The surface covered by this 92-residue minibinder runs along a helix near the N-terminus of the target, Immunity protein 63 of a polymorphic toxin system, and extends onto a neighboring pair of strands and nearby loops and helices.

Target sequence: MKQFRRDAGPGVSAYGLEVLQAEVARLAALIGAEQPAVLGFEPGDSHPYVEIDSDGVYHWKRAAPETDRATPARDDVLYWSFEAVTRAIAGHDDDRQLDLLRTLDPRWAERRAREQA

Starting binder sequence: QLKKLSKAEKKKYKKQVAAFFKKAFPPYLKDAQNAKSSADIRKADKKFYKQAIKFFEKNIPDLAKYVKERAPGGTAPPEQLVALIENFFKKA

The two are predicted to dock like this:
């Protein structure tokens, strides 16, 4: 839980990330996945994780392959996380992946379909 | 271009920001915990952001400007707000 205390700041550092954790857990349950496997909130080797830098930019990270995707948008972090998990569940079945994403958020299924075209 | 703040000013403003979060965050958390969709979370985020910006505009205008310049789409979730607020006081 160190993400809430990145700096010894103005006394607000404890707020915010538990809602993102709860949203990941809620969405993961819809497709039978576990929250930590979808997105971690501390560095690790076995899952993607998220950090927020001092400019408020999210960094979606994974160790293998080494990846750091920067974005100002929480939705991108969630999309990348669930795209990866739904791909793992669906294997090579693109229609199944799109159905899983549609269950989570229809906008993500549309996004994935555009990326595949 | 951020105006320097004295040590006393920072202490005063940090107390005001902490008091704001203590008062405004519990209703936000209740809304987020009761959310049934991602749209409910986004609505709660926007409501909290607007409350925060109004508070900053009244009490710490430079912080309001700093946050608004860095919040794409005119909103930022609370964890993003926290990061921006911490950086504002670090640089000010």
């Amino acid at each position: 839980m160190k993400q809430f205390r990145r700096d010894a700041g103005p006394g607000v550092s404890a707020y915010g990330l538990e809602v993102l954790q709860a949203e990941v857990a809620r969405l993961a349950a819809l497709i039978g996945a576990e929250q930590p496997a979808v997105l971690g909130f501390e560095p690790g080797d076995s899952h993607p994780y998220v950090e927020i830098d001092s400019d408020g930019v999210y960094h979606w990270k994974r160790a293998a392959p080494e990846t750091d995707r920067a974005t100002p948008a929480r939705d991108d972090v969630l999309y990348w996380s669930f795209e990866a998990v739904t791909r793992a569940i669906a294997g090579h079945d693109d229609d199944r992946q799109l159905d899983l994403l549609r269950t989570l958020d229809p906008r993500w299924a549309e996004r994935r379909a555009r990326e595949q075209a | 271009q951020l105006k320097k703040l004295s040590k006393a000013e920072k202490k005063k403003y940090k107390k005001q920001v902490a008091a704001f979060f203590k008062k405004a965050f519990p209703p936000y958390l209740k809304d987020a915990q009761n959310a049934k969709s991602s749209a409910d979370i986004r609505k709660a985020d926007k409501k909290f952001y607007k409350q925060a910006i109004k508070f900053f505009e009244k009490n710490i205008p430079d912080l309001a400007k700093y946050v608004k310049e860095r919040a794409p789409g005119g909103t930022a979730p609370p964890e993003q707000l926290v990061a921006l607020i911490e950086n504002f006081f670090k640089k000010a």

Every structure and outcome here reflects a computed picture of the interface, and none is an experimental measurement. Replacements are always made in the binder, on the best design so far, and residues of the target are identified as such.

Step 1 introduces P77S and L84E, and this binder is predicted to engage the target far less tightly than the starting design. Originally, loop residue P77 rests against target R74, and L84 in helix 4 covers target D55 and G56. The variant cannot be placed reliably, so its contacts are unknown. A looser loop or a carboxylate beside target D55 could be responsible. The starting design is retained.

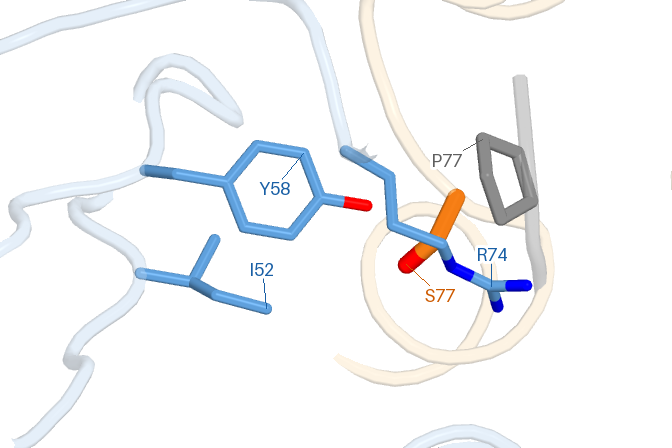
P77S, with the variant overlaid on the earlier pose near target I52, Y58 and R74 (old side chain gray, new one orange, target residues blue). Dashes in these pictures mark polar contacts in a single prediction; the description keeps to bonds found in a majority of the models.

Step 2 combines A32I, I41L, E79D and V82M, a variant predicted to bind better and therefore kept. As the pose shifts, I32 meets target A22 and E23, where alanine met V19, and L41 turns a marginal contact into packing against target E23 and L27. The shorter D79 preserves glutamate's hydrogen bond to target Y58 and salt bridge to R74. M82 trades target V12 for G11, Y15 and G16. Fuller nonpolar coverage of the target helix may explain the gain, though no replacement is isolated.

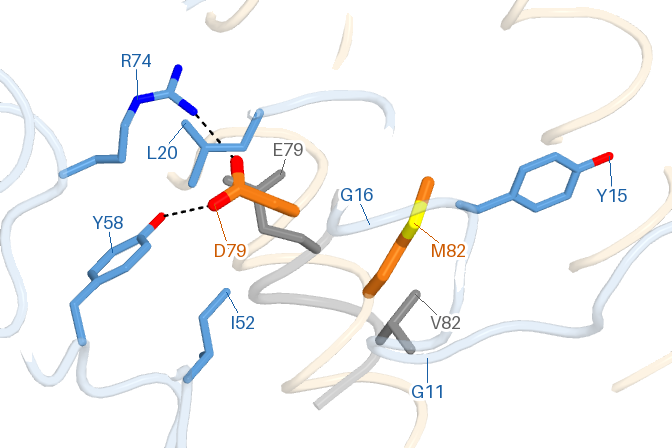
E79D and V82M with target G11, Y15, G16, L20, I52, Y58 and R74.

Step 3, L41Y with N87Y, is flagged for a possible large loss of predicted affinity. Beforehand, L41 lies against target E23 and L27, and N87 hydrogen-bonds to the backbone of target S54. No dependable binding arrangement emerges afterward, perhaps because one or both sites lack room for a tyrosine ring. Neither replacement is kept.

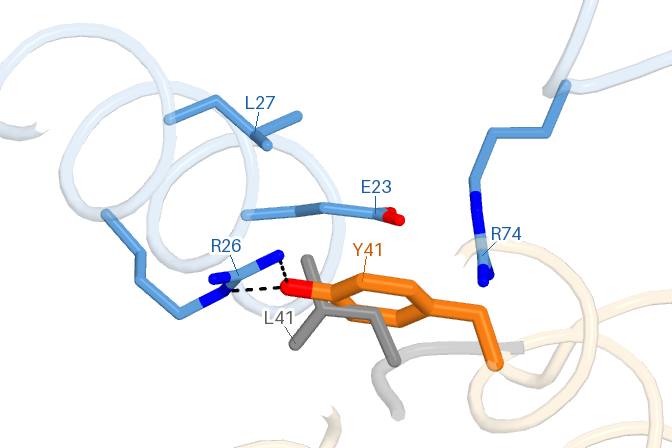
L41Y with target E23, R26, L27 and R74.

Step 4 makes K14R, K22E, N34V and F89M, which together seem strongly unfavorable to modelled binding and are discarded. Position 14 loses a faint contact with target P10, E22 begins to graze target D7 and Y15, position 34 still skims target R26, and position 89 has no lasting contact either way. Binder S38 even gains target W108. These peripheral changes do not explain so large a loss.

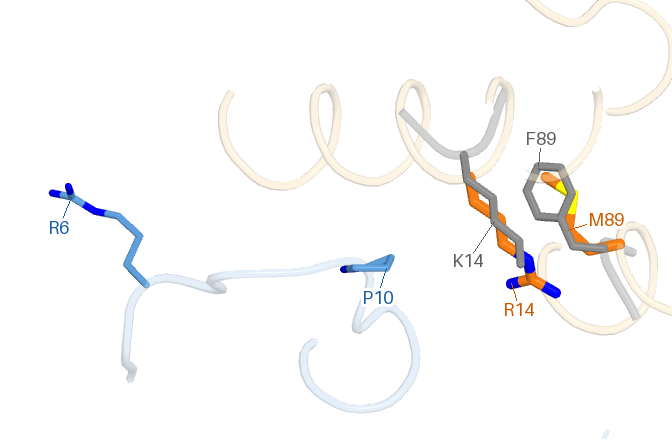
K14R and F89M with target R6 and P10.

Step 5 examines R42Y with K91R, and the computed result is a large loss relative to the best design so far. R42 in helix 2 forms a salt bridge with target D105, despite lying near target R107, while K91 only brushes target D55. The variant has no trustworthy pose and is set aside. Removing the salt bridge is a plausible cause, but K91R cannot be excluded.

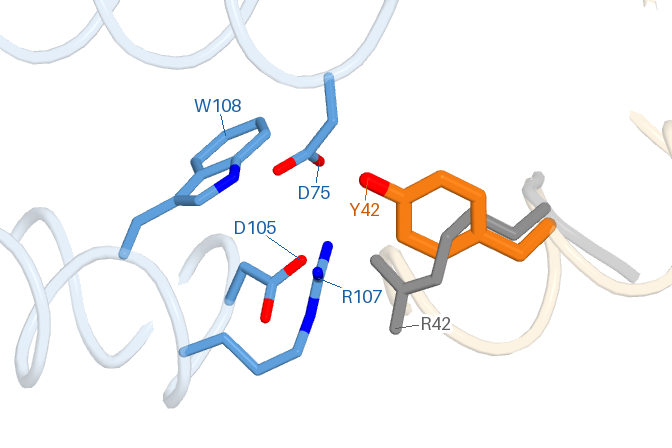
R42Y, with the variant overlaid on the earlier pose near target D75, D105, R107 and W108.

Step 6 introduces S38A and L84Y, and this binder is expected to engage the target far more tightly. A38 in helix 2 gives up serine's hydrogen bond to target D105, but keeps its backbone bond to target L104 and nestles among L27, D105 and W108. That largely nonpolar niche probably suits a methyl group. Y84 lies against the target's D55–G56 turn, which leucine had scarcely reached in this pose, and R42 adds a salt bridge to target D75. Both replacements carry forward and share the credit.

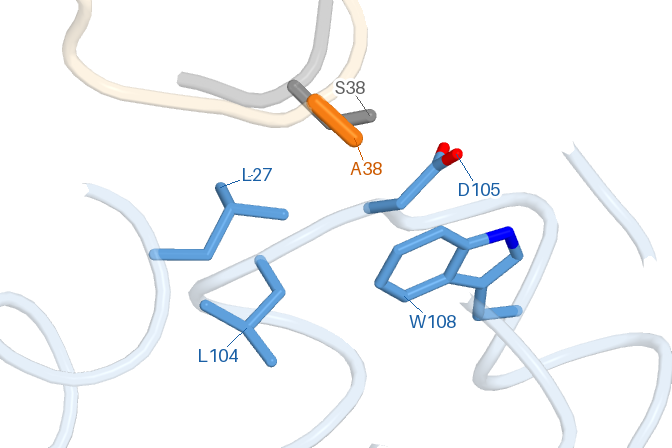
S38A with target L27, L104, D105 and W108.

Step 7 pairs A38M with Q80Y, a variant predicted to bind worse and dropped. M38 reaches further than alanine, adding packing with target L78 and L104. Y80 bonds to the backbone of target P72 and R74 instead of G56 and P72, and loses glutamine's packing on target I52, G56 and Y58. The pose moves, and binder P78 and D79 leave target V19, suggesting that the extra bulk displaces the binder.

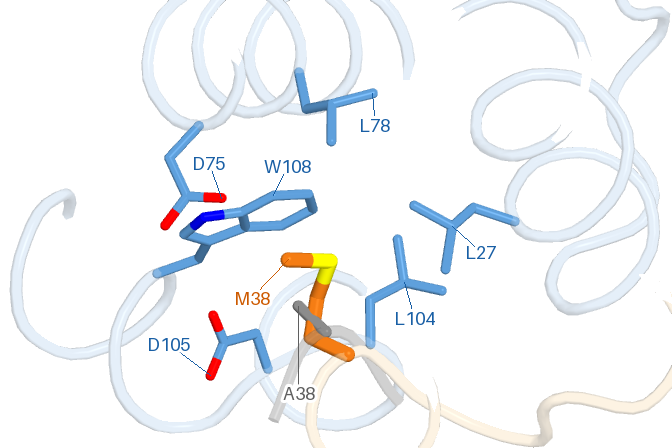
A38M with target L27, D75, L78, L104, D105 and W108.

Step 8, Y28L with N34K, is flagged for a possible gain in predicted affinity, and both are adopted. L28 in helix 1 still covers target V19 but lacks tyrosine's hydrogen bond to target E23. K34, like asparagine, hardly reaches target R26. An aliphatic side chain appears sufficient at position 28, although the contacts do not account for the improvement.

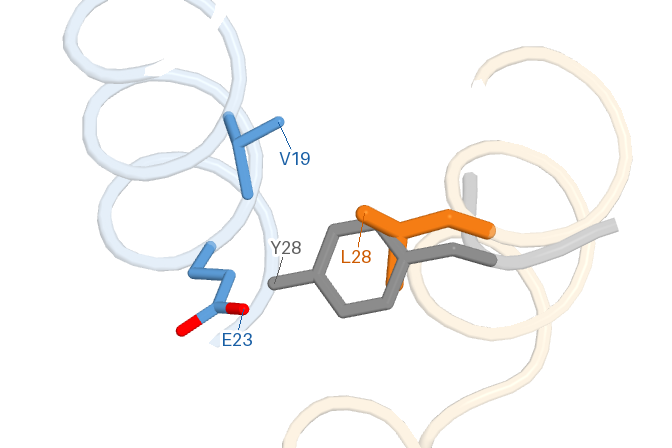
Y28L with target V19 and E23.

Step 9 makes A35D, K36D, S37L and M82V, which appear highly detrimental to computed binding and are rejected. D35 loses the backbone hydrogen bond that alanine made to target R26, while positions 36 and 37 stay at the fringe. V82 touches the same target residues as methionine now does, V12, Y15 and G16, but nearby E86 loses a hydrogen bond to target S13. The damage could arise in the loop, in helix 4 or in both.

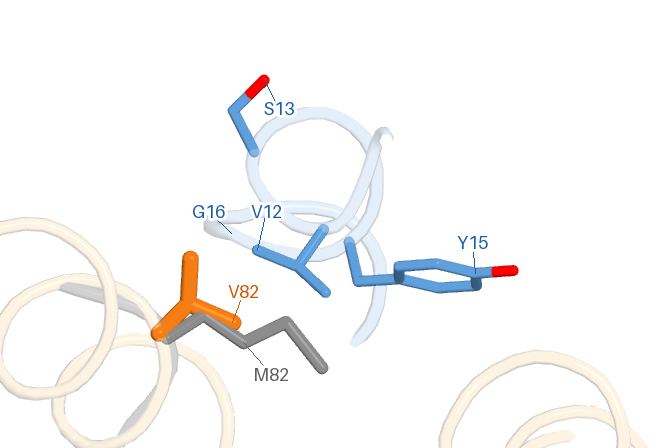
M82V with target V12, S13, Y15 and G16.

Step 10 tests A35I with P77V, and the prediction is a large loss, so neither stays. I35 retains the backbone bond to target R26 and adds packing on R26 and L27, while V77 meets target R74 as proline did. However, D79 loses its salt bridge to target R74, A38 leaves target L27, and F25 leaves target E18. Altering these loops may misalign the helices around them.

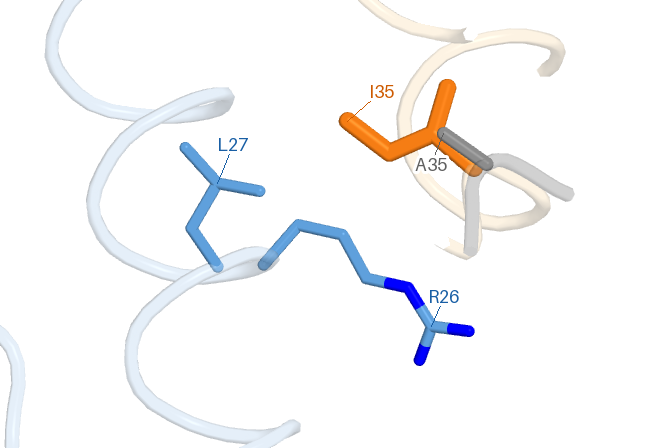
A35I with target R26 and L27.

Step 11 introduces P78K and A83N, and this binder is modelled to hold the target far less tightly. In helix 4, P78 sits on target V19 and A83 on target I52. K78 finds no stable partner, while N83 instead touches target P72 and bonds to the backbone of target D55. Binder L28, A38 and P77 also lose contacts. Compact nonpolar residues probably seat this helix better, and both originals remain.

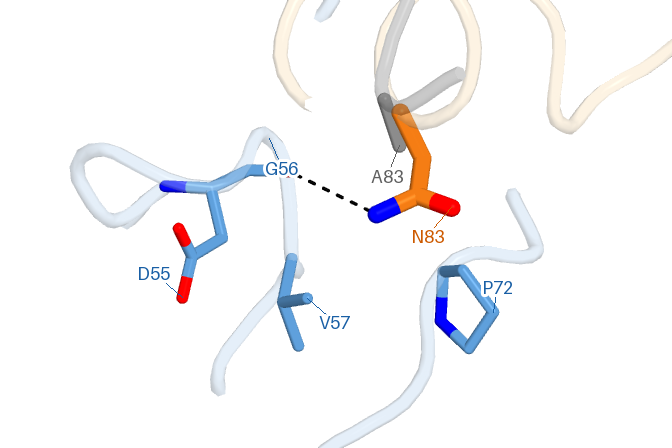
A83N, with the old binder overlaid on the new pose near target D55, G56, V57 and P72.

Step 12 pairs M82E with E86S, for neither gain nor loss in predicted binding. S86 gives up glutamate's contacts with target V12 and S13. E82 replaces methionine's packing on target V12, Y15 and G16 with packing on S13 through Y15, plus hydrogen bonds to S13 and the backbone of Y15 and G16. A carboxylate suits the exposed amides at the start of a helix, so one glutamate may stand in for the other. The pair is not adopted.

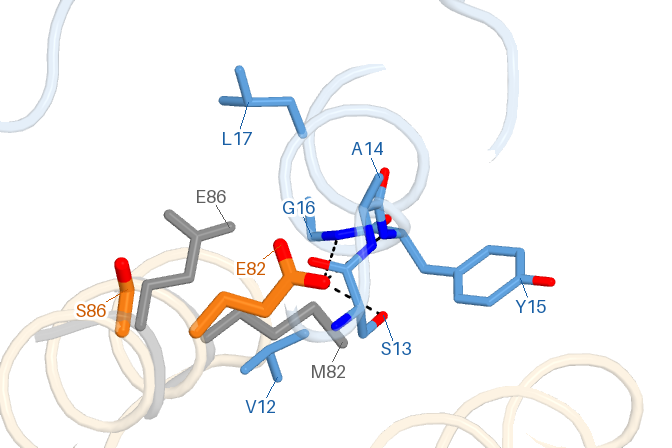
M82E and E86S with target V12 through L17.

Step 13, A35N with A38V, is flagged for a possible loss of computed affinity and is left out. N35 preserves the backbone bond to target R26, and V38 keeps alanine's partners while adding packing on target L104. No lost contact explains the decline, though a branched side chain may fit the niche less comfortably.

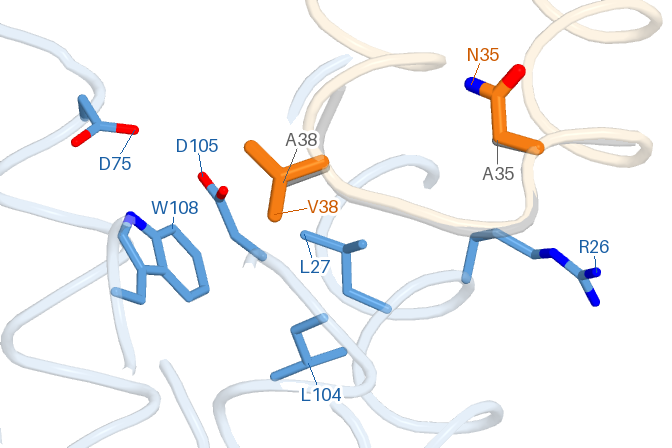
A38V and A35N with target R26, L27, D75, L104, D105 and W108.

Step 14 makes Q80Y and A83F, which seem unfavorable to predicted binding and are not retained. This time Y80 keeps glutamine's bonds to the backbone of target G56 and P72. F83 lies over target S54, D55 and G56, whereas alanine touched I52. Y84 loses target D55, D79 loses target L20, and R42 loses its bridge to target D75. Three aromatic rings may crowd this face of helix 4.

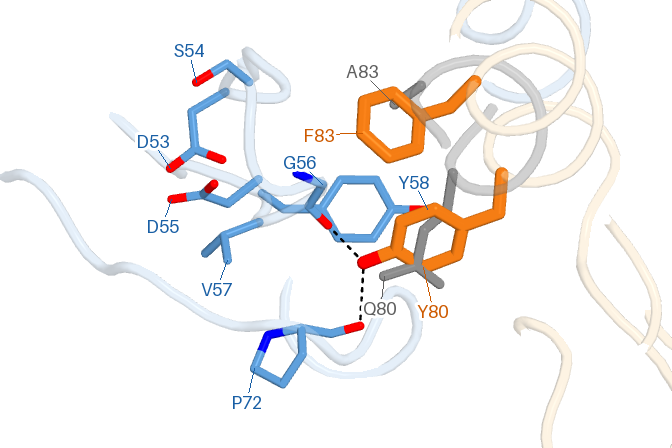
Q80Y and A83F with target D53 through Y58 and P72.

Step 15 examines I32L with L41F, and the modelled result is weaker binding than the best design so far. L32 exchanges target A22 for V19, keeps E23 and gains a backbone bond to R26. F41 adds target R26 to leucine's E23 and L27. The added contacts leave the loss unexplained, although side-chain shape may matter along this helix. I32 and L41 stay.

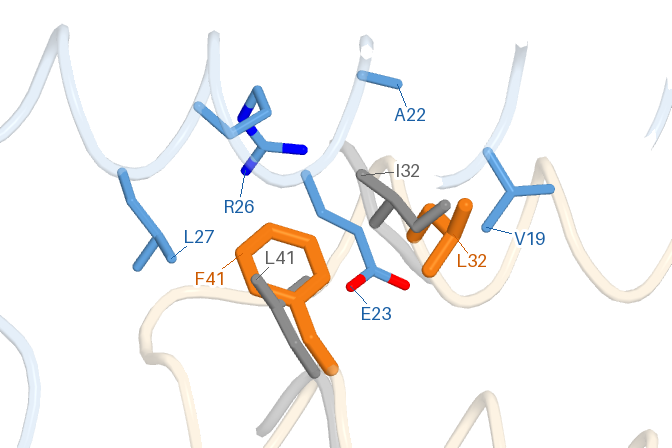
I32L and L41F with target V19, A22, E23, R26 and L27.

Step 16 introduces Q33M and A39E, and this binder is expected to engage the target about as tightly as before. Position 33 bonds to target R26 through its backbone with either side chain, and position 39 makes no persistent contact in either form, which probably explains the tolerance. Neither is carried forward.

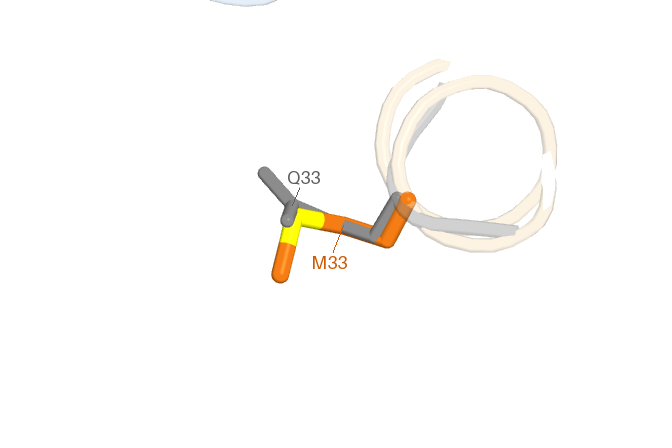
Q33M, with no target residue near enough to be drawn.

Step 17 pairs F25K with N87S, leaving predicted binding about level, and the variant is not taken up. F25 spans target Y15, E18 and V19, whereas K25 loses V19 but forms a salt bridge with E18, possibly an even trade. S87 reproduces asparagine's packing on target S54 and the hydrogen bond to its backbone.

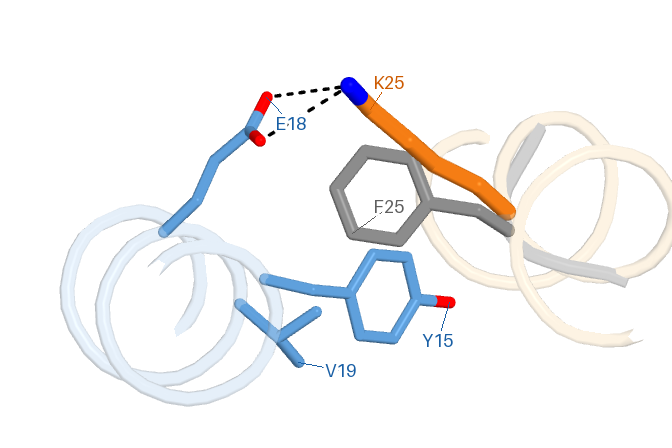
F25K with target Y15, E18 and V19.

The best design overall comes from step 8 and carries Y28L, A32I, N34K, S38A, I41L, E79D, V82M and L84Y. It is predicted to bind far better than the starting design, with a confidently modelled interface.

Final binder sequence: QLKKLSKAEKKKYKKQVAAFFKKAFPPLLKDIQKAKSAADLRKADKKFYKQAIKFFEKNIPDLAKYVKERAPGGTAPPDQLMAYIENFFKKA

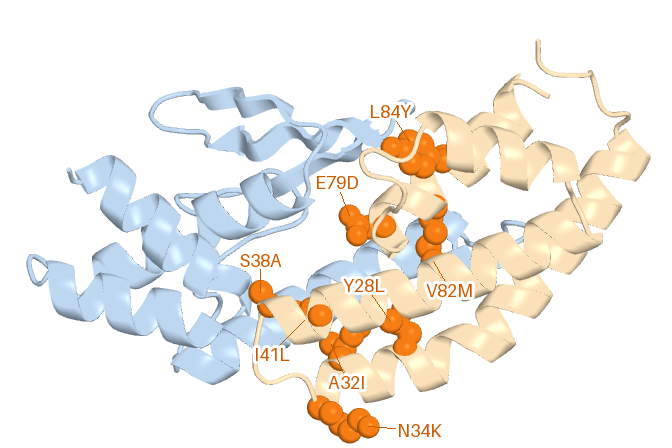
The final complex, with the target pale blue, the binder pale orange and side chains that differ from the start as orange spheres.

The predictions favor a binder that covers the target helix from V12 to L27 with nonpolar side chains, here F21, F25, L28, I32, L41, P78 and M82, and sets a small alanine at position 38 beside target W108. Charged anchors border this patch: binder R42 pairs with target D75 and D105, and binder D45 and D79 with target R74. Against the target's strands and turn, the favored set is glutamine at 80, alanine at 83, tyrosine at 84 and a small hydrogen-bonding residue at 87. A glutamate at either 86 or 82 can serve target S13, and lysine appears tolerable at 25.

The predictions argue against enlarging positions 35, 38 or 83, placing aromatic rings at 41 or 80, removing the charge at 42, replacing the prolines at 77 and 78, or putting an acid at 84 beside target D55. Each of these cautions is inferred from replacements made in combination. Added bulk often brings new contacts yet weaker predicted binding, so this surface appears to prefer close-fitting side chains that leave its salt bridges and backbone hydrogen bonds in place.